The target is a YraN family protein from Hyphomicrobiales.

Target sequence: MRGNPKAHRRATRRRAEEDGRRAETFAALYLRLKGYRIIATRYRTRVGEIDLVARRGPTLVFVEVKRRSGAGPAALAGALEAVNARRIAQAAEGFRSARPEFASFDCRFDVIVLAPARLPYHLEDAFRAP

Starting nanobody, numbered sequentially: EVQLVESGGGLVRAGGSLRLSCAASLRGVSFSSLYLGWFRQDPGKEREFVAAISDPGDFISYPDSVKGRFTISKDNARNAVYLQMNNLKPEDTAVYYCAVFKLSPGGYSYDEYWGQGTQVTVSS

The predicted pose of the binder on its target:
């Protein structure tokens, strides 16, 4: 049983951060159930952070996890517009340059959108490196 | 408490078929809001994803290595999940594990439950 500390007004920011980490953990599970292997979580560089790095076959996938209150077309469009593609692509290049074992892999940038009580929406190849 | 027991493993010749079953014992726990899956593992290797199905069944997934040969299904009335394995190959030899991922209400967290495994051996 995984219990959480009691909620507190000061803990509202910490709860939002914990919910974000839980969302990334759930997105990772969803990818595992689609046959991906998770390579890294919350990979940080000077220029940005990648929520998840995964692989499936010869493809290395950099994944941004977004939370939204709904999953309709407007919410999905808003999630894509909130993606900082330049910063993610720069962090991904840092990841690749440090790991020669992925030099020959195809790279793909995905977005996973999570909404409460709904299955994840996984947008493969959501953007290209600018 | 969730307990999972796999059955149906055994020795089979290449090209043959097996049907694995996973009986779930769920006391006071709804079978809804679950992902159910099968994984397999050779000694000394990491567990490999084999199949997954969601409740209510609108998500089903297989890796390319088994797609077209394996079929996952579930029977909510019996709290059971199945794996039909056809056209078996020696590389399918492994211990097969049933898994249940129970999602937290209204959130993004989950609990994992695993069975003890059942051996599948495919001879040439």
């Amino acid at each position: 049983m995984r219990g959480n500390p009691k909620a507190h007004r000061r803990a509202t920011r910490r709860r939002a951060e914990e919910d974000g980490r839980r969302a990334e953990t759930f997105a990772a599970l969803y990818l595992r159930l689609k046959g991906y292997r998770i390579i890294a979580t919350r990979y940080r560089t000077r220029v940005g952070e990648i929520d998840l790095v995964a692989r499936r076959g010869p493809t290395l996938v950099f994944v941004e996890v977004k939370r939204r209150s709904g999953a309709g077309p407007a919410a999905l469009a808003g999630a894509l517009e909130a993606v900082n593609a330049r910063r993610i692509a720069q962090a991904a290049e840092g990841f690749r340059s440090a790991r020669p074992e992925f030099a020959s892999f195809d790279c793909r940038f995905d977005v996973i959108v999570l909404a409460p009580a709904r299955l994840p929406y996984h947008l493969e190849d959501a953007f290209r490196a600018p | 408490e969730v307990q999972l027991v796999e059955s149906g493993g055994g020795l089979v010749r290449a090209g043959g078929s097996l049907r694995l079953s996973c009986a779930a014992s769920l006391r006071g726990v709804s079978f809804s809001s679950l992902y159910l899956g099968w994984f397999r593992q050779d000694p000394g290797k990491e567990r490999e994803f084999v199949a997954a199905i969601s409740d209510p069944g609108d998500f089903i997934s297989y890796p390319d290595s088994v797609k077209g040969r394996f079929t996952i299904s579930k029977d909510n009335a019996r709290n059971a999940v199945y794996l039909q394995m056809n056209n078996l190959k020696p590389e399918d030899t492994a211990v097969y594990y049933c898994a249940v991922f129970k999602l937290s209400p209204g959130g993004y967290s989950y609990d994992e439950y695993w069975g003890q495994g059942t051996q599948v051996t495919v001879s040439s």

All structures and binding effects described here are computed predictions, not measurements.

Q: The starting design is the first reference. Its F59, in CDR2, rests on target Y30, L33 and K34, and its Y108, in CDR3, on target R22, A23, R67 and L114. What does F59->W/Y108->G do?

A: The variant ranks far lower and has no reliable docked structure. Tryptophan may crowd its site, while glycine leaves nothing to pack with.

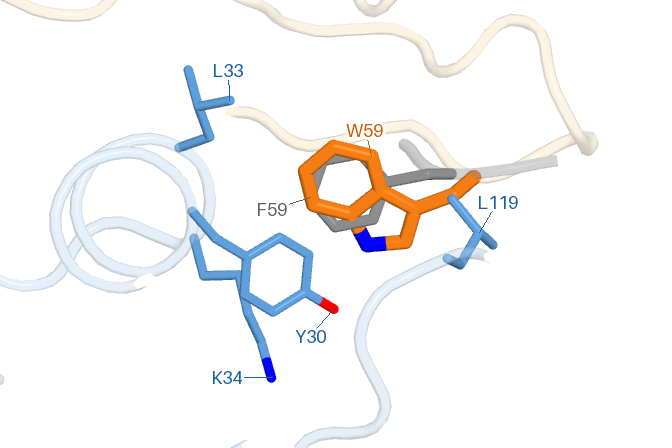
F59->W beside target Y30, L33 and K34, with the old side chain gray, the new one orange and target residues blue. Each close-up shows one of several predicted models, with close polar atoms joined by dashes; some don't hold up in repeat predictions, and the text doesn't count them.

Q: Binder F101, in CDR3, lies against target helix residues L29 and L33. How does F101->L/Y108->I fare?

A: It is far inferior by the score, with an uncertain binding mode. Both positions stay hydrophobic, so ring size or shape may matter at one or both.

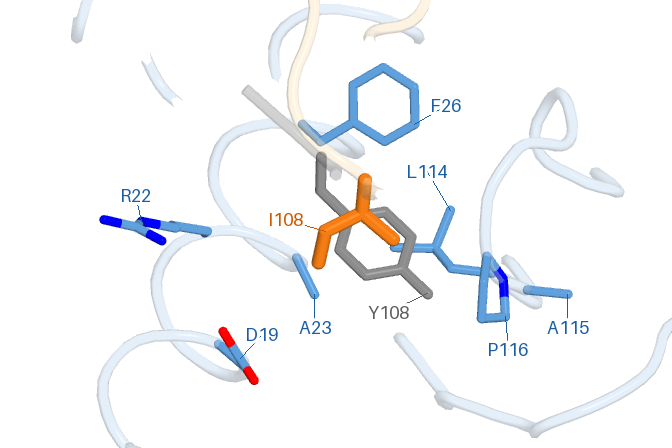
Y108->I near target R22, A23 and L114.

Q: Binder S61, in CDR2, hydrogen-bonds to the backbone of target L33. What comes of S61->H/F101->H?

A: The pair is predicted to be very damaging, and no dependable complex emerges. Histidine may be too bulky for the serine's place, or too polar for the leucines facing F101.

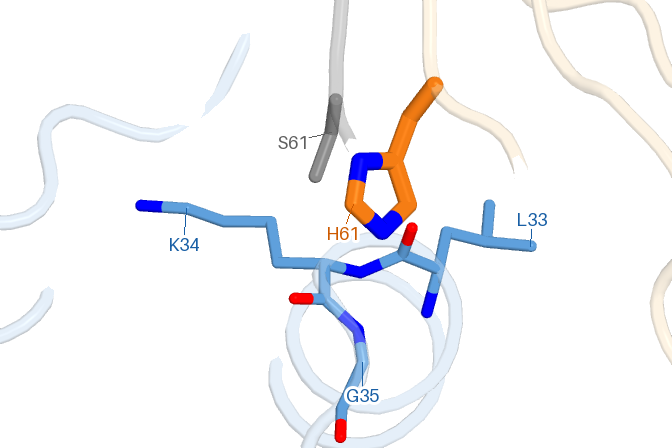
S61->H beside target L33, K34 and G35.

Q: Binder Y35, in CDR1, covers target F26, L33 and L119. What happens with Y35->I/Y108->D?

A: This trial ranks far below the reference, its placement unresolved. Isoleucine has less reach than tyrosine, and aspartate puts a charge where a ring packed. Either could be costly.

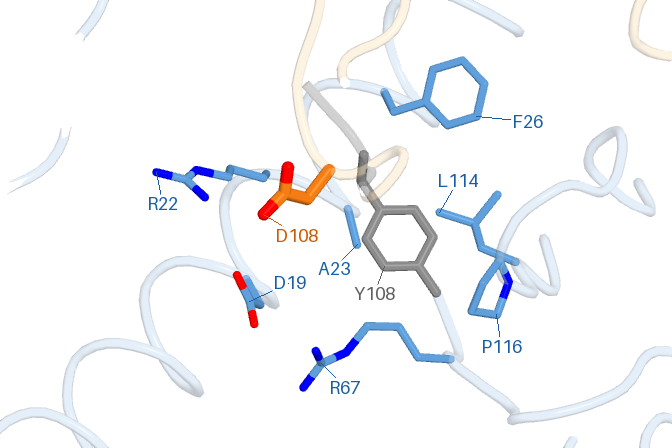
Y108->D near target R22, A23 and R67, with the variant laid onto the reference pose.

Q: Binder A52, in CDR2, sits against target L33, while D111, in CDR3, has no lasting target contact. What about A52->M/D111->E?

A: The score puts it far lower, without a trustworthy pose. Methionine may not fit where a methyl group did, though the longer acid could also disturb CDR3.

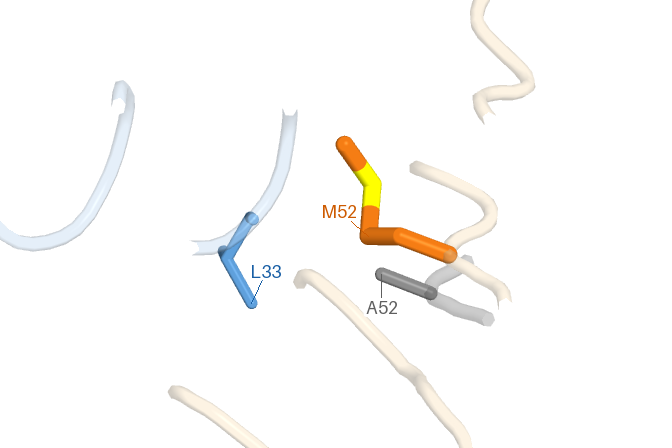
A52->M beside target L33.

Q: F59->Y/Y108->Q adds a hydroxyl to the binder ring facing target Y30, L33 and K34, and puts an amide in place of the ring by target R22. How does it compare?

A: It is inferior by the score, and its docking is uncertain. Added polarity may suit one of these packing sites poorly.

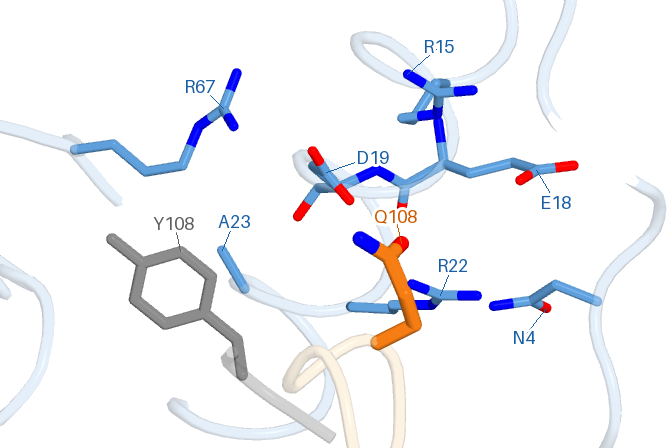
Y108->Q near target E18, R22 and R67, with the variant laid onto the reference pose.

Q: In CDR3, L103 leans on target F26, and F101 on target L29 and L33. What is the effect of F101->P/L103->V?

A: Heavy damage is predicted, with no convincing bound arrangement. Both side chains shrink, probably uncovering the hydrophobic helix face, and proline may distort the loop.

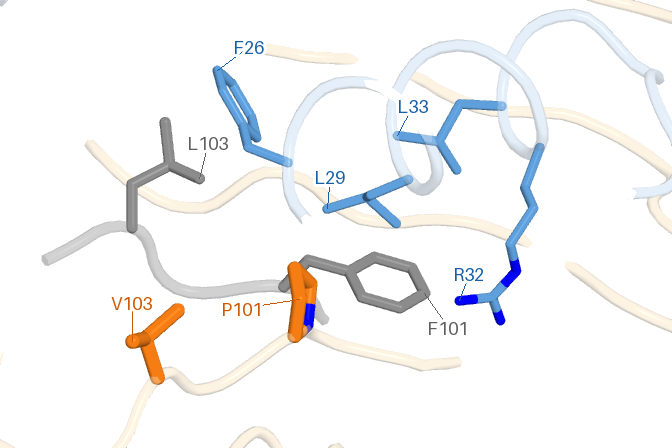
F101->P/L103->V facing target F26, L29 and L33, with the variant laid onto the reference pose.

Q: Y35->M/S61->G changes the binder ring over target F26, L33 and L119 and the serine bonded to the target backbone. Where does it rank?

A: It ranks lower and cannot be placed reliably. Losing either the flat ring or the serine hydroxyl could loosen the hold around target L33.

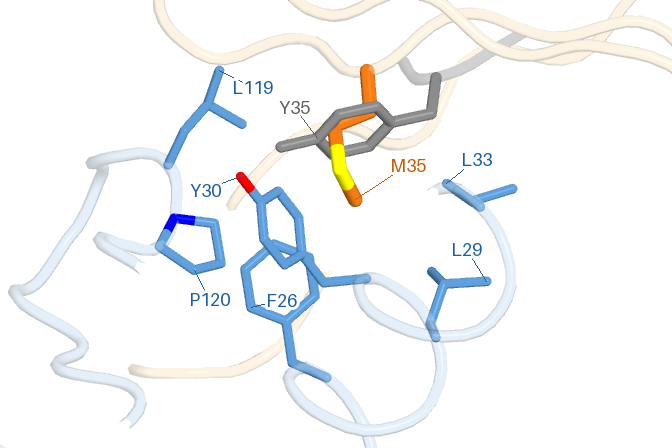
Y35->M among target F26, L29, L33 and L119.

Q: Binder S109, in CDR3, touches target R22, and F59 spans target Y30, L33 and K34. What does F59->L/S109->A bring?

A: The pair is predicted to be damaging. L59 reaches only target L33, A109 has no stable partner, and framework F49 loses target K34. The thinner packing plausibly explains the drop.

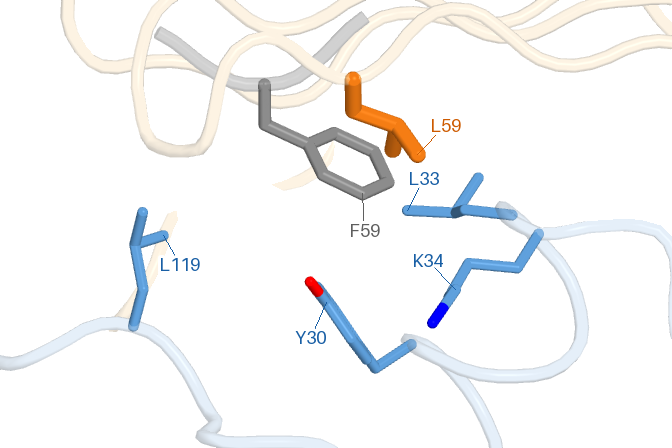
F59->L beside target Y30, L33 and K34.

Q: F101->L/S109->R alters the binder residues lying on target L29 and L33 and on target R22, respectively. What follows?

A: It ranks much lower, with no settled pose. The new arginine may repel target R22, but F101->L is common to this result and an earlier steep drop, so the missing ring is also suspect.

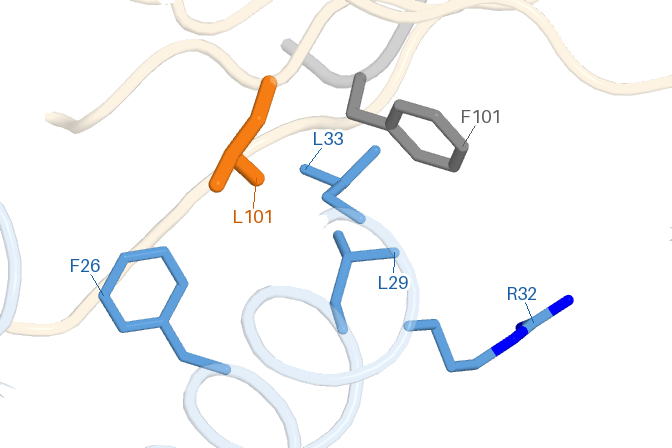
F101->L facing target L29, R32 and L33.

Q: Binder G106, in CDR3, has no regular target contact, while Y108 packs against target R22, A23, R67 and L114. How does G106->S/Y108->M do?

A: It is superior by the score and becomes the reference. S106 forms a backbone hydrogen bond with target R22. M108 lies along target E18 and R21 and forms a backbone hydrogen bond with target T25.

Elsewhere, binder Y35 gains target L29, F101 gains target R32, and framework E46 adds a salt bridge to target R55. Binder L103 leaves target F26, and Y110 leaves T25. CDR3 seems to reseat along the helix, with flexible methionine suiting the nonpolar stems of charged side chains, but neither replacement can take sole credit.

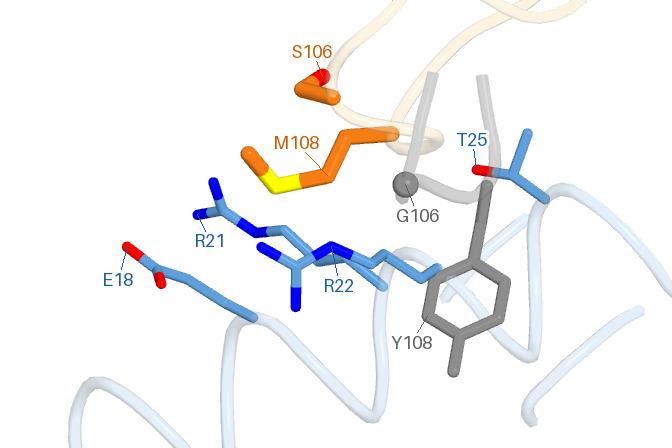
G106->S/Y108->M by target E18, R21, R22 and T25, with the old binder laid onto the new pose.

Q: Binder F59 now rests on target Y30 and L33, and M108 on target E18 and R21. What results from F59->L/M108->Y?

A: It ranks below the reference. L59 only grazes target L33, and F101 loses target R32. Y108 returns to target R67 and L114, with a main-chain hydrogen bond to A23. Tyrosine may pull the loop off its new seat, although position 59 also loses packing.

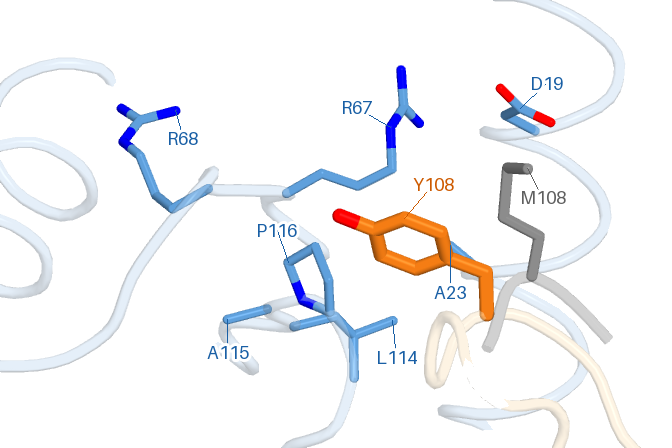
M108->Y near target A23, R67 and L114, with the old binder laid onto the new pose.

Q: In CDR2, G57 just brushes target L119, and D58 has no persistent partner. What does G57->L/D58->N do?

A: The pair is predicted to be advantageous and is carried forward as the reference. L57 packs against target F26 and L119, N58 stays out of steady contact, and binder Y110 loses a hydrogen bond to target R32. Leucine probably covers a hydrophobic patch that glycine left open, though removing the neighboring charge may contribute.

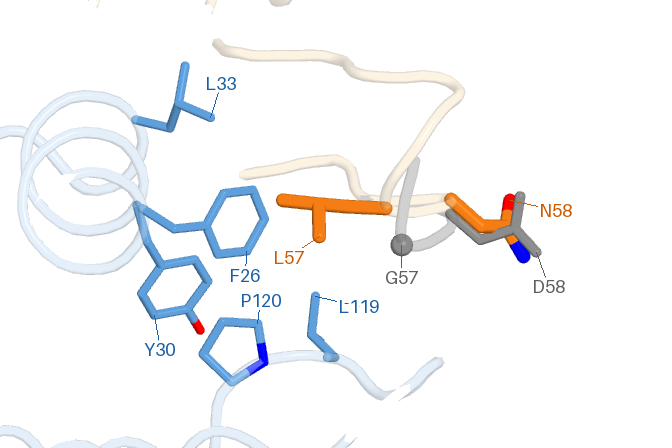
G57->L/D58->N near target F26, Y30 and L119.

Q: Binder L36, in CDR1, skims target L33, while F59 contacts target Y30, L33 and L119. How does L36->P/F59->E turn out?

A: By the score, it is inferior. P36 has no stable target contact, E59 hydrogen-bonds to target Y30, and binder L103 picks up target L29. The bond probably fails to repay placing a charge on a hydrophobic surface.

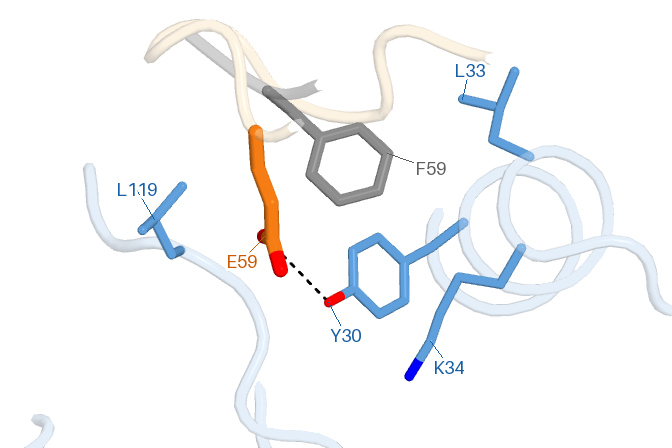
F59->E beside target Y30, L33 and L119.

Q: Binder S61 still bonds to the backbone of target L33, and S109 now lightly touches target T25. What about S61->Y/S109->Q?

A: The variant ranks far lower, and its position on the target is uncertain. As with histidine, a ring at 61 may be too large so near the target backbone, though glutamine's share is unknown.

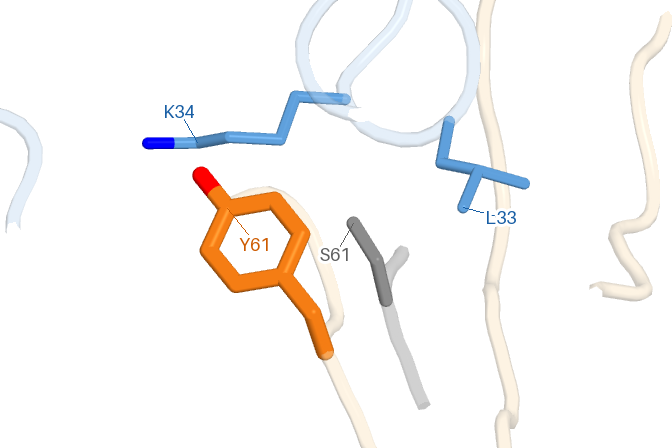
S61->Y beside target L33 and K34.

Q: L36->P/F59->L again changes the binder leucine skimming target L33 and the ring on target Y30, L33 and L119. How does it compare?

A: It ranks higher and becomes the reference. P36 makes no lasting target contact and L59 packs against target L33, while binder L57 trades target L119 for Y30 and P120.

Only position 59 differs from the L36->P/F59->E variant, so leucine is favored over glutamate here. Yet F59->L appeared in lower-ranking variants while 57 was glycine. L57 may now cover what the smaller residue vacates, though proline and the different accompanying replacements could also explain the reversal.

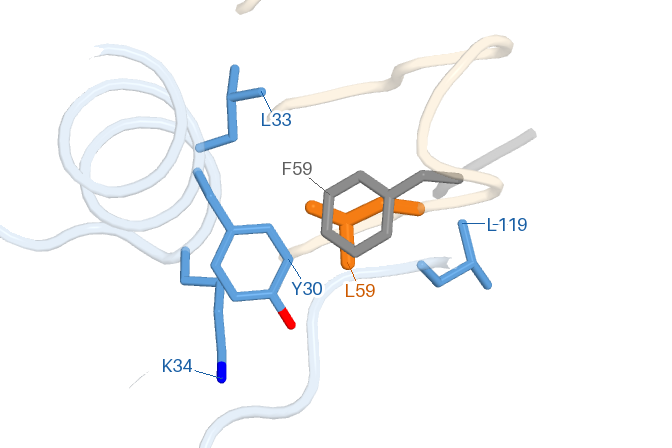
F59->L among target Y30, L33 and L119.

Q: Binder P56, in CDR2, glances off target L119, and Y110, in CDR3, packs against target A28 and L29. What is the effect of P56->L/Y110->F?

A: The pair is predicted to be tolerated, ranking about level, and the reference stays. L56 remains marginal and F110 keeps the same partners, suggesting that the ring matters more than its hydroxyl.

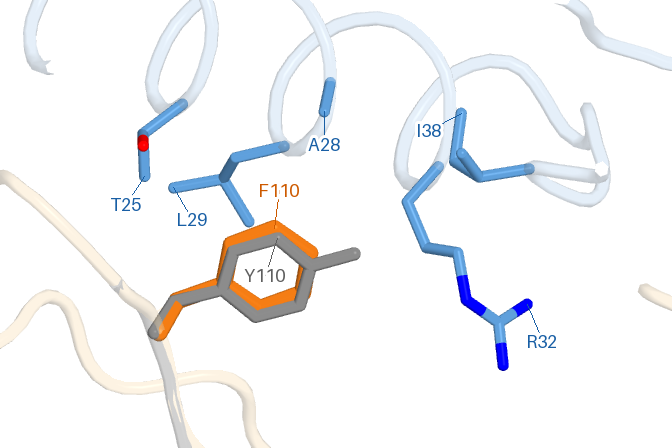
Y110->F near target A28, L29 and R32.

The best design overall carries L36->P/G57->L/D58->N/F59->L/G106->S/Y108->M. It ranks far above the start, with a confidently predicted interface.

Final sequence: EVQLVESGGGLVRAGGSLRLSCAASLRGVSFSSLYPGWFRQDPGKEREFVAAISDPLNLISYPDSVKGRFTISKDNARNAVYLQMNNLKPEDTAVYYCAVFKLSPSGMSYDEYWGQGTQVTVSS

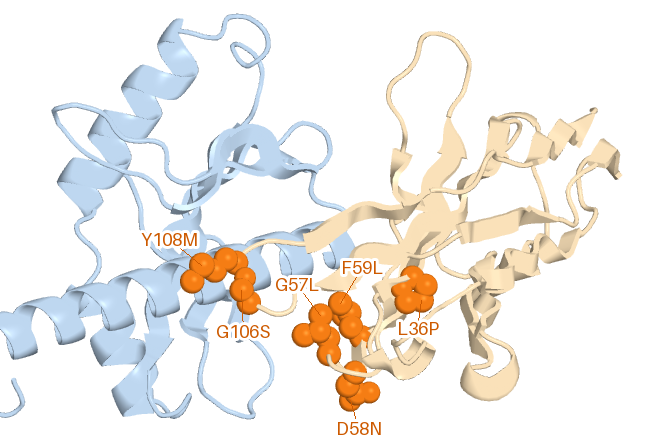
The whole final complex, with the target pale blue, the binder pale orange and side chains that differ from the start as orange spheres.

The predictions favor hydrophobic cover of the target helix around L29 and L33, supplied by aromatic binder residues Y35, F49, F101 and Y110, a small A52, and L59. They also favor leucine at binder 57, against target F26, Y30 and P120. Farther along the helix, flexible M108 together with S106 suits target E18, R21, R22 and T25.

The favored polar anchors are a small hydrogen-bonding S61 at the backbone of target L33, and acidic binder residues facing arginines: E46 with target R37 and R55, and E112 with target R32. These acids were never varied, so only their modelled contacts support them.

The predictions argue against bulk at binder 52 or 61, glutamate at 59, and giving up the tyrosine at 35 or the phenylalanine at 101. Since replacements always came in pairs, these preferences are inferences, and position 59 suggests that a side chain's value can depend on its neighbors.